# A minibinder against flavoredoxin

A methionine on one of flavoredoxin's helices offers a flexible, greasy side chain to a binder. The site around it also includes short strands and loops rich in serine and arginine.

The flavoredoxin target, from Planctomycetota: MAKQKIAYTDHFAAVMNTLTSSGVLVGAYDAAGKGNLMTIGWGAIGSIWGLPAWIILVRPSRYTYRCIEHSGCFTVNVPTADMHMACAVCGSTSGRTRDKFADCKLTDEKAQTVLAPAVAEAAIIYECQVVHRNDVQPERLDGEIISGAYTAGDFHRLYYGKILAVRAEADAGDRLRSV

The starting binder, a 74-residue minibinder: DDEDEELIERILEKFEEDEREIVRIVLRGLRDIFRDGDEDADTDPDLAQRHVDIIEEELGGDDELKDLLERLIR

Backbone model:
């Protein structure tokens, strides 16, 4: 069933519940055009500079960082409740050494508005163009956060992705985690 | 490593045959994250734990298999 365009404000609670449980899948092509996926559990969605935006965090050590630095765009793919093993694979392995679409038997249907892969099986797909990026500054971060997340450094880059399109399954509300 | 692979195979017996390859990938990835802080893995501290919790729920209260998982990742 083809996905339908929706407002970026549709399903906020369900999307955030998914982010804080199994995570959501960030998609970006590498320099060779291979689709890569990474599960994230931290992020924000809202309005900034008058733009609908996803804000995601990616460590410089991650393969996905190279992908987004190269392409300037990404997708956020909201998994259905039954995709939890795919989320575990995409969060525990690296696109440097694995083809995560193949490992998870997921289909890259390609984004419509940006040069990024899109997970056909996801309930909701956000297509994002990077409009700003900045790095977590340790001198401006609470020390307890540094102790918990950054004992080895590798401070995240924040990517501010303007949302150009949002597509969802007609039954997305039924397929997402309810809490 | 040989002990790790034995632990993984014992855990996999709980899963259906067609699920085992994806679960094997996950178990190896999670082990590497928790033991070595694998610099290539695409996760943050709380997300990896959430995925461990989901796998433990799949094991359905089997205390021996939960112990095997804890030994693998810690």
């Amino acid at each position: 069933m083809a996905k339908q365009k929706i407002a970026y404000t549709d399903h906020f609670a369900a999307v955030m519940n998914t982010l804080t449980s199994s995570g959501v899948l960030v998609g970006a092509y590498d320099a060779a055009g291979k689709g890569n996926l990474m599960t994230i559990g931290w992020g924000a969605i809202g309005s900034i500079w008058g733009l609908p935006a996803w804000i995601i965090l990616v460590r410089p050590s991650r393969y996905t960082y190279r992908c987004i630095e190269h392409s300037g765009c990404f997708t956020v793919n909201v998994p259905t409740a039954d995709m939890h093993m795919a989320c575990a694979v995409c969060g525990s392995t690296s696109g440097r050494t694995r083809d995560k679409f193949a490992d998870c038997k997921l289909t890259d249907e390609k984004a419509q508005t940006v040069l990024a892969p899109a997970v056909a099986e996801a309930a909701i797909i956000y297509e994002c163009q990077v409009v700003h990026r900045n790095d977590v500054q340790p001198e401006r971060l609470d020390g307890e956060i540094i102790s918990g997340a950054y004992t080895a450094g590798d401070f995240h880059r924040l990517y501010y992705g303007k949302i150009l399109a949002v597509r969802a399954e007609a039954d997305a509300g039924d397929r997402l985690r309810s809490v | 490593d040989d002990e790790d692979e034995e632990l993984i195979e014992r855990i996999l017996e709980k899963f259906e045959e067609d699920e085992r390859e994806i679960v094997r990938i996950v178990l190896r990835g999670l082990r590497d994250i928790f033991r070595d802080g694998d610099e290539d893995a695409d996760t943050d501290p709380d997300l990896a734990q959430r995925h461990v919790d989901i796998i433990e729920e799949e094991l359905g209260g089997d205390d021996e298999l939960k112990d095997l998982l804890e030994r693998l990742i810690r």

All structures and outcomes here are computed, and none has been tested by experiment.

The binder's helix 2 lies against target M85 and V89, the following loop runs past target R62, and helix 3 reaches target L19 through S22. Every replacement is in the binder, and each variant is compared with the working design, the best one so far.

## The loop beside target R62

Does D to E at position 42 leave less predicted affinity than the working design has? No, about the same. D42 touches target M38 and R62 and forms a salt bridge with K100. The longer E42 instead makes a salt bridge and a backbone hydrogen bond with R62, apparently an even trade. D42 stays.

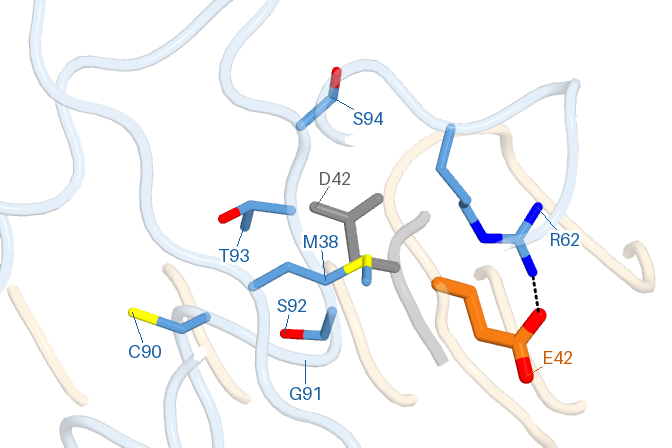
D to E at position 42, with the old side chain gray, the new one orange, and target residues including M38 and R62 blue. Only one of the repeated predictions is pictured each time, with dashes for its possible hydrogen bonds; the description keeps to bonds found in a majority of the models.

Would E to Q at position 39 give a better predicted binder? No, an equivalent one, so E39 stays. Its backbone bonds to target S61 and R62, while Q39 keeps only the R62 bond. Since these contacts use the backbone, the charge probably matters little.

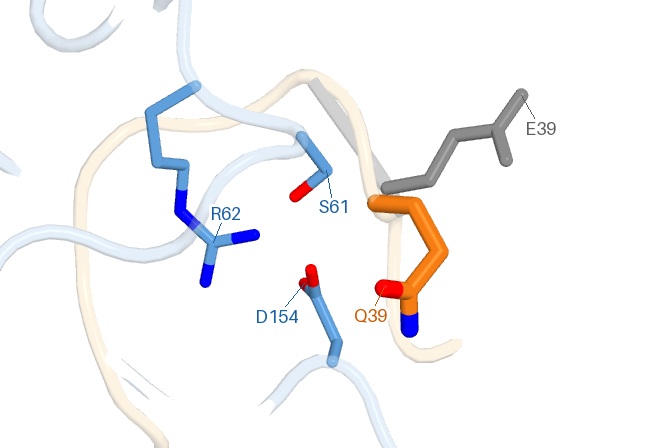
E to Q at position 39, beside target S61 and R62.

## Helix 3 and the neighboring contacts

With R to T at position 50, is predicted binding stronger or weaker? Weaker. R50 lies along target T20 and S21 and donates hydrogen bonds to the backbone of L19, T20 and S21. Threonine only grazes S21 and seems too short to take over that job.

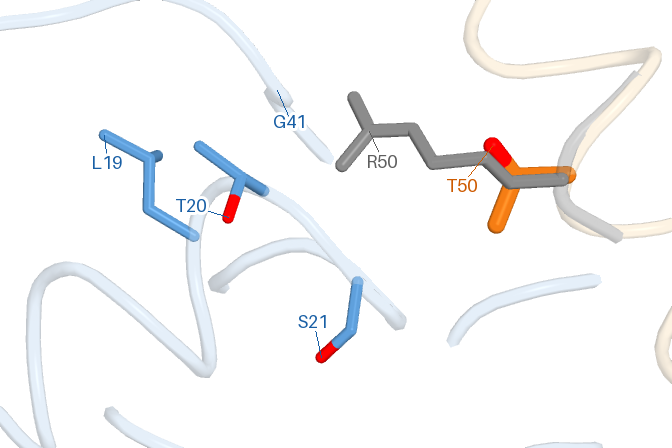
R to T at position 50, beside target L19, T20 and S21.

Is A to H at position 41 predicted to be beneficial, detrimental or neutral? Neutral, and A41 stays. Both residues bond to target R62 through their backbone. Histidine loses alanine's contact with target S92, at no evident cost.

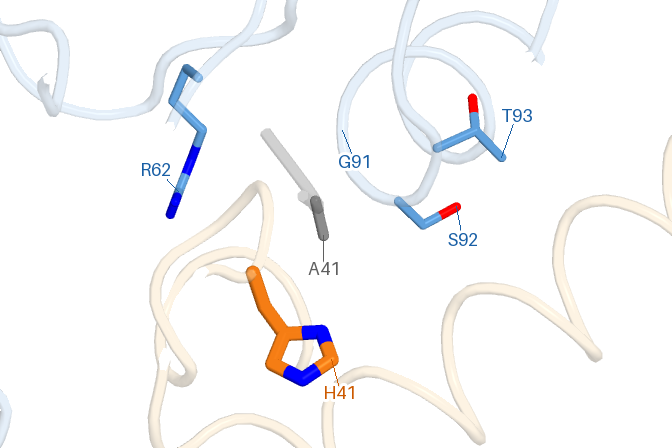
A to H at position 41, beside target R62 and S92.

Do I to T at position 25, G to F at 29, I to R at 54 and E to N at 58 compromise predicted recognition? Yes, severely, and no reliable bound arrangement emerges. In the working design, I25 covers target V89, G29 sits near S92, I54 rests against S22 and H84, and E58 bonds to H84. Lost hydrophobic surface or crowding could be responsible, but no replacement can be singled out.

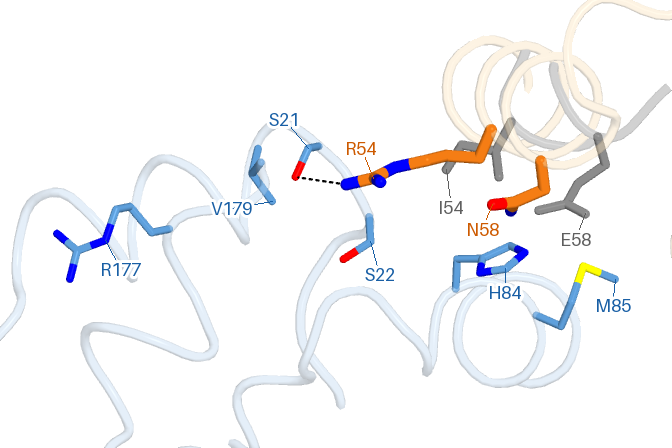
I to R at position 54 and E to N at 58, near target S22, H84 and M85.

Does R to F at position 50 lower predicted affinity? Yes, by a large margin. The ring touches target S21 and S22 but cannot donate arginine's hydrogen bonds. Taken with the threonine result, this suggests that the target's backbone here needs a long donor, and that bulk is no substitute.

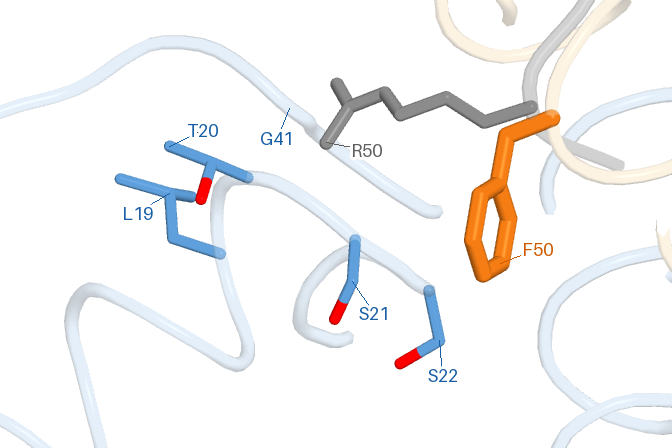
R to F at position 50, beside target L19 through S22.

Would E to L at position 39, D to N at 42, D to F at 44 and L to Y at 47 make a better predicted binder? No, a far worse one, whose placement on the target is uncertain. The variant removes the acids that pair with target K100 and R59, from positions 42 and 44 respectively. It also puts a large ring where L47 fits against target T39, I40 and G41. Either change could contribute.

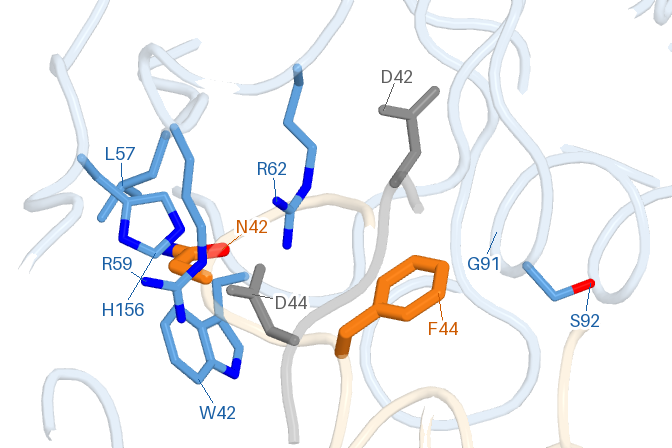
D to N at position 42 and D to F at 44, laid onto the earlier design's pose near target W42, R59 and R62.

With I to Y at position 25, V to I at 26, D to E at 42 and E to H at 58, is predicted binding stronger or weaker? Much weaker. Y25 gains a hydrogen bond to target R98 but leaves V89, and H58 loses the bond to target H84. I26 keeps valine's partners and E42 keeps the K100 salt bridge. Meanwhile, binder I22 and V23 both lose target M85. Since E42 is neutral alone, a disturbed hydrophobic face on helix 2 is a plausible cause.

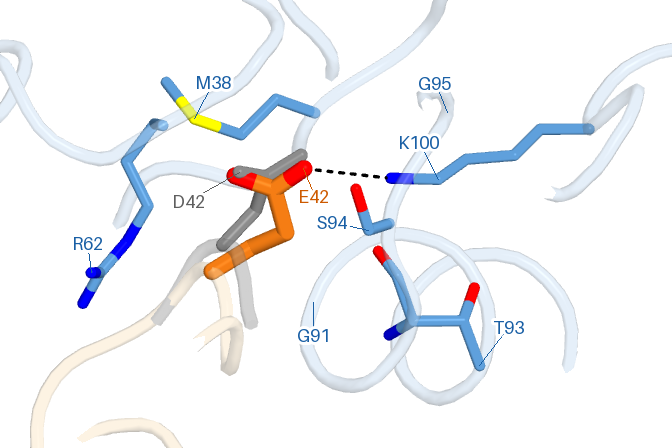
D to E at position 42 in this variant, near target M38, R62, S94 and K100.

## Where the loop meets helix 3

Is T to G at position 43 predicted to be beneficial, detrimental or neutral? Beneficial, and this variant becomes the working design. Glycine gives up threonine's packing against target G91 but keeps the backbone hydrogen bonds to G91 and R62. Binder D42 also gains a backbone bond to R62. Removing the side chain may let the loop settle more comfortably against the target.

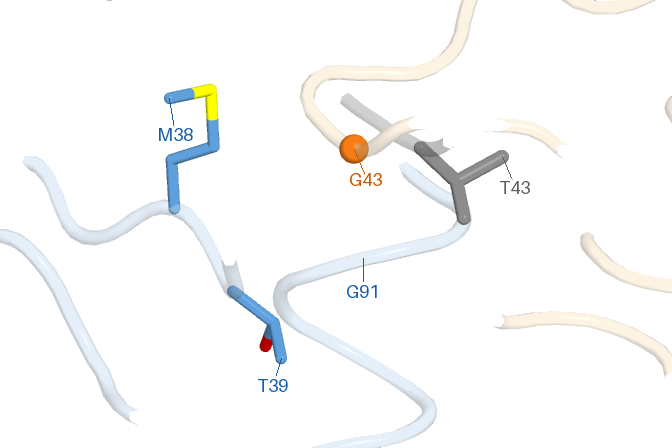
T to G at position 43, beside target M38, T39 and G91.

Do I to L at position 25, A to R at 41, D to E at 44 and L to F at 47 compromise predicted recognition? Yes, it worsens. L25 loses target V89 and R98, and R41 finds no lasting partner. E44 touches target W42 but lacks aspartate's salt bridge to R59 and hydrogen bond to H156. F47 shifts from target I40 and G41 toward A88, G91 and S92. The new ring contacts apparently fail to offset the losses.

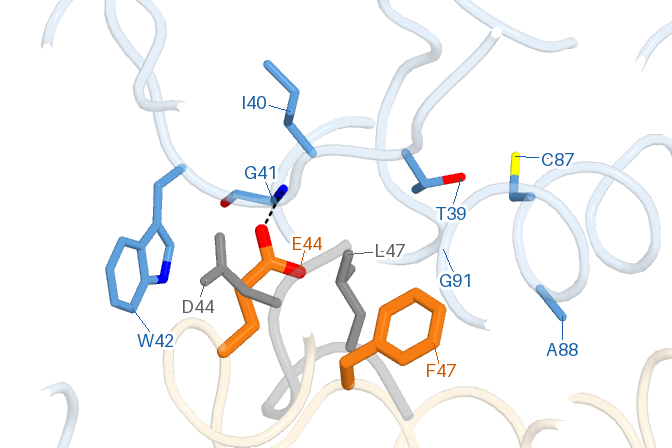
L to F at position 47 and D to E at 44, near target T39, W42, A88 and G91.

Do G to A at position 43, D to A at 44, L to V at 47 and R to Q at 50 reduce predicted affinity? Yes, greatly. A43 and A44 merely brush target R62, giving up glycine's backbone bonds and aspartate's salt bridge. V47 no longer reaches target G41, and Q50 bonds only to S21. Binder D46 picks up target R59 and H156, but this does not rescue the variant.

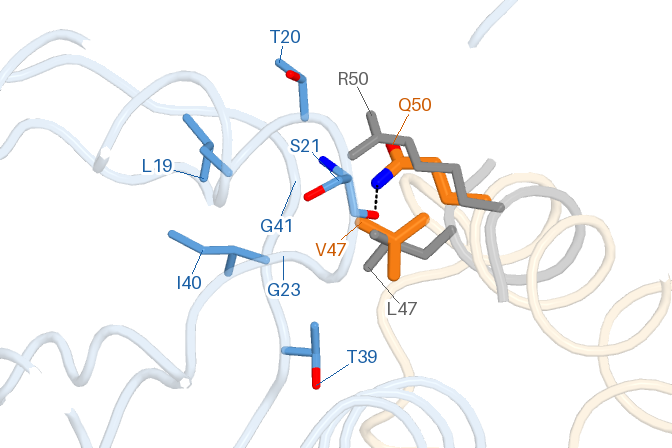
R to Q at position 50 and L to V at 47, near target T20, S21, T39 and I40.

Would D to E at position 38, D to Y at 44, L to S at 47 and I to F at 55 yield a better predicted binder? No, a much worse one. E38 drops aspartate's bonds to target R62, and Y44 cannot form the R59 salt bridge. The small, polar S47 leaves target T39 through G41. F55 still meets target M85, although binder F15 loses it. The blame cannot be divided among these changes.

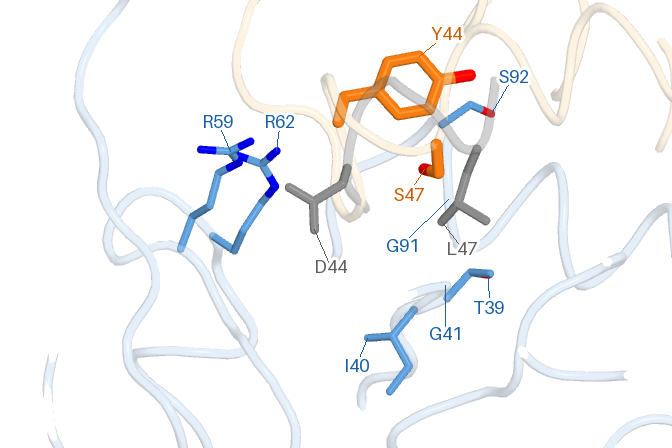
D to Y at position 44 and L to S at 47, near target T39, R59, R62 and G91.

## The helices around target H84 and M85

With V to L at position 26, is predicted binding stronger or weaker? Weaker. Leucine meets target A88 and V89 just as valine does, but neighboring binder I25 loses V89. The larger side chain may wedge the helices apart.

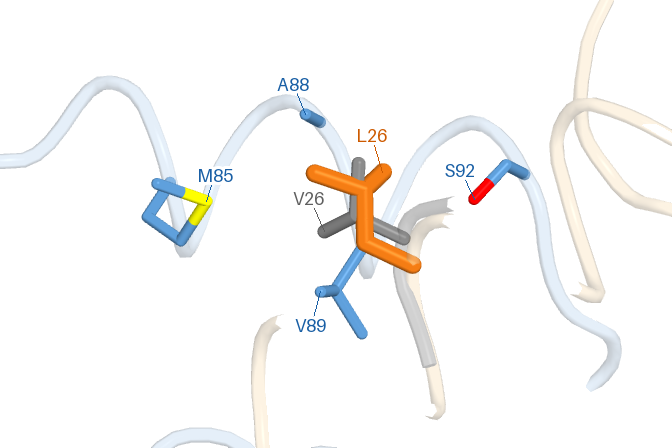
V to L at position 26, beside target M85, A88 and V89.

Is V to Y at position 23 predicted to be beneficial, detrimental or neutral? Detrimental. Tyrosine keeps valine's contact with target M85, and binder V26 gains one. However, binder F15 and I22 lose M85, and I22 also loses target C104. The ring probably crowds the cluster around the methionine.

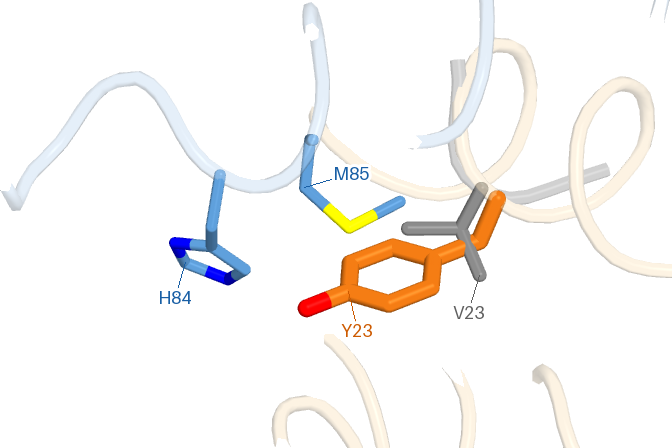
V to Y at position 23, beside target H84 and M85.

Do V to A at position 26, I to V at 33, D to E at 42 and I to L at 54 compromise predicted recognition? No, it improves, and all are carried into the working design. A26 touches target M85 in place of A88 and V89. V33 keeps target S92, and L54 keeps S22 and H84. E42 gives up several of aspartate's bonds, including the K100 salt bridge, but retains Y63 and bonds to S94. Binder D44 adds a salt bridge to target R62. Smaller side chains may let helix 2 sit closer, though no replacement is isolated as the cause.

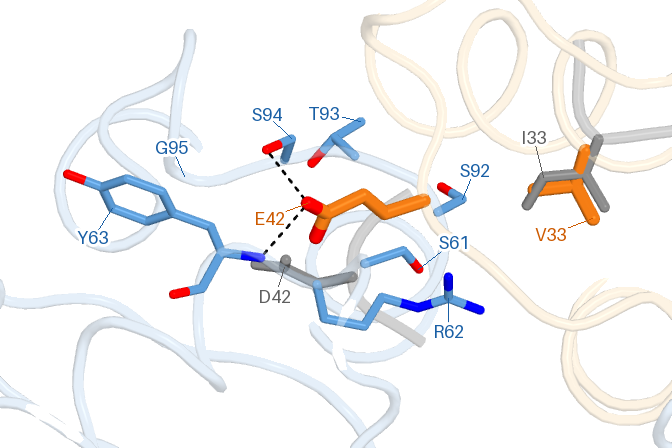
D to E at position 42 and I to V at 33, near target R62, Y63, S92 and S94.

Does E to D at position 58 leave less predicted affinity? No, about the same, and E58 stays. Both acids touch target H84 and hydrogen bond to it, so either length appears to serve.

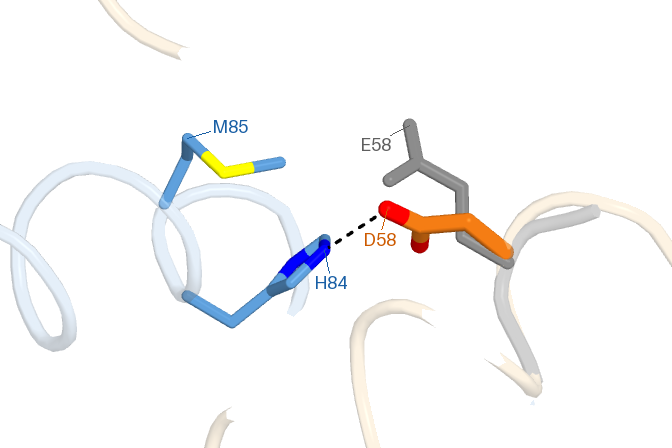
E to D at position 58, beside target H84 and M85.

Would I to Q at position 22, I to E at 25, R to Q at 50 and L to K at 54 produce a better predicted binder? No, a far worse one. Q22 keeps target M85 but loses A86 and C104, while E25 pairs with target R98 and abandons V89. Q50 bonds only to target T20, and K54 keeps leucine's partners. Polar groups on the hydrophobic face and the loss of arginine are both likely costs.

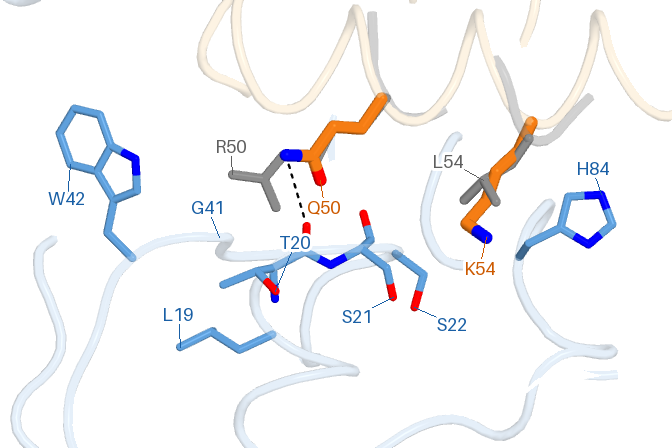
R to Q at position 50 and L to K at 54, near target T20, S21, S22 and H84.

## The interface as a whole

The best design carries A26, V33, E42, G43 and L54, and is predicted to bind far better than the starting binder.

Its sequence: DDEDEELIERILEKFEEDEREIVRIALRGLRDVFRDGDEDAEGDPDLAQRHVDLIEEELGGDDELKDLLERLIR

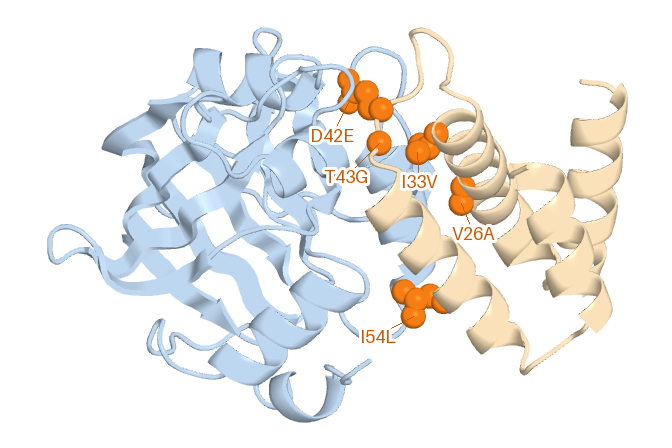
The final complex, with the target pale blue, the binder pale orange and the side chains that differ from the start as orange spheres.

The predictions favor a closely fitted hydrophobic face over target M85, V89 and C104, supplied by binder F15, I22, V23, I25, A26 and I55. Extra bulk at 23 or 26 is disfavored, and polar residues at 22 or 25 appear only in poorer variants.

Along helix 3, they favor arginine at 50 for its long reach to the backbone of target L19 through S21, where threonine and phenylalanine both fall short. The best design also keeps H51 and L54 against target S22, and either acid suits position 58 beside target H84.

In the loop, the predictions favor glycine over threonine at 43, while tolerating glutamine at 39, histidine at 41 and either acid at 42. D44, facing target R59 and R62, and L47, against target T39, look worth keeping, although they are only ever replaced alongside other residues.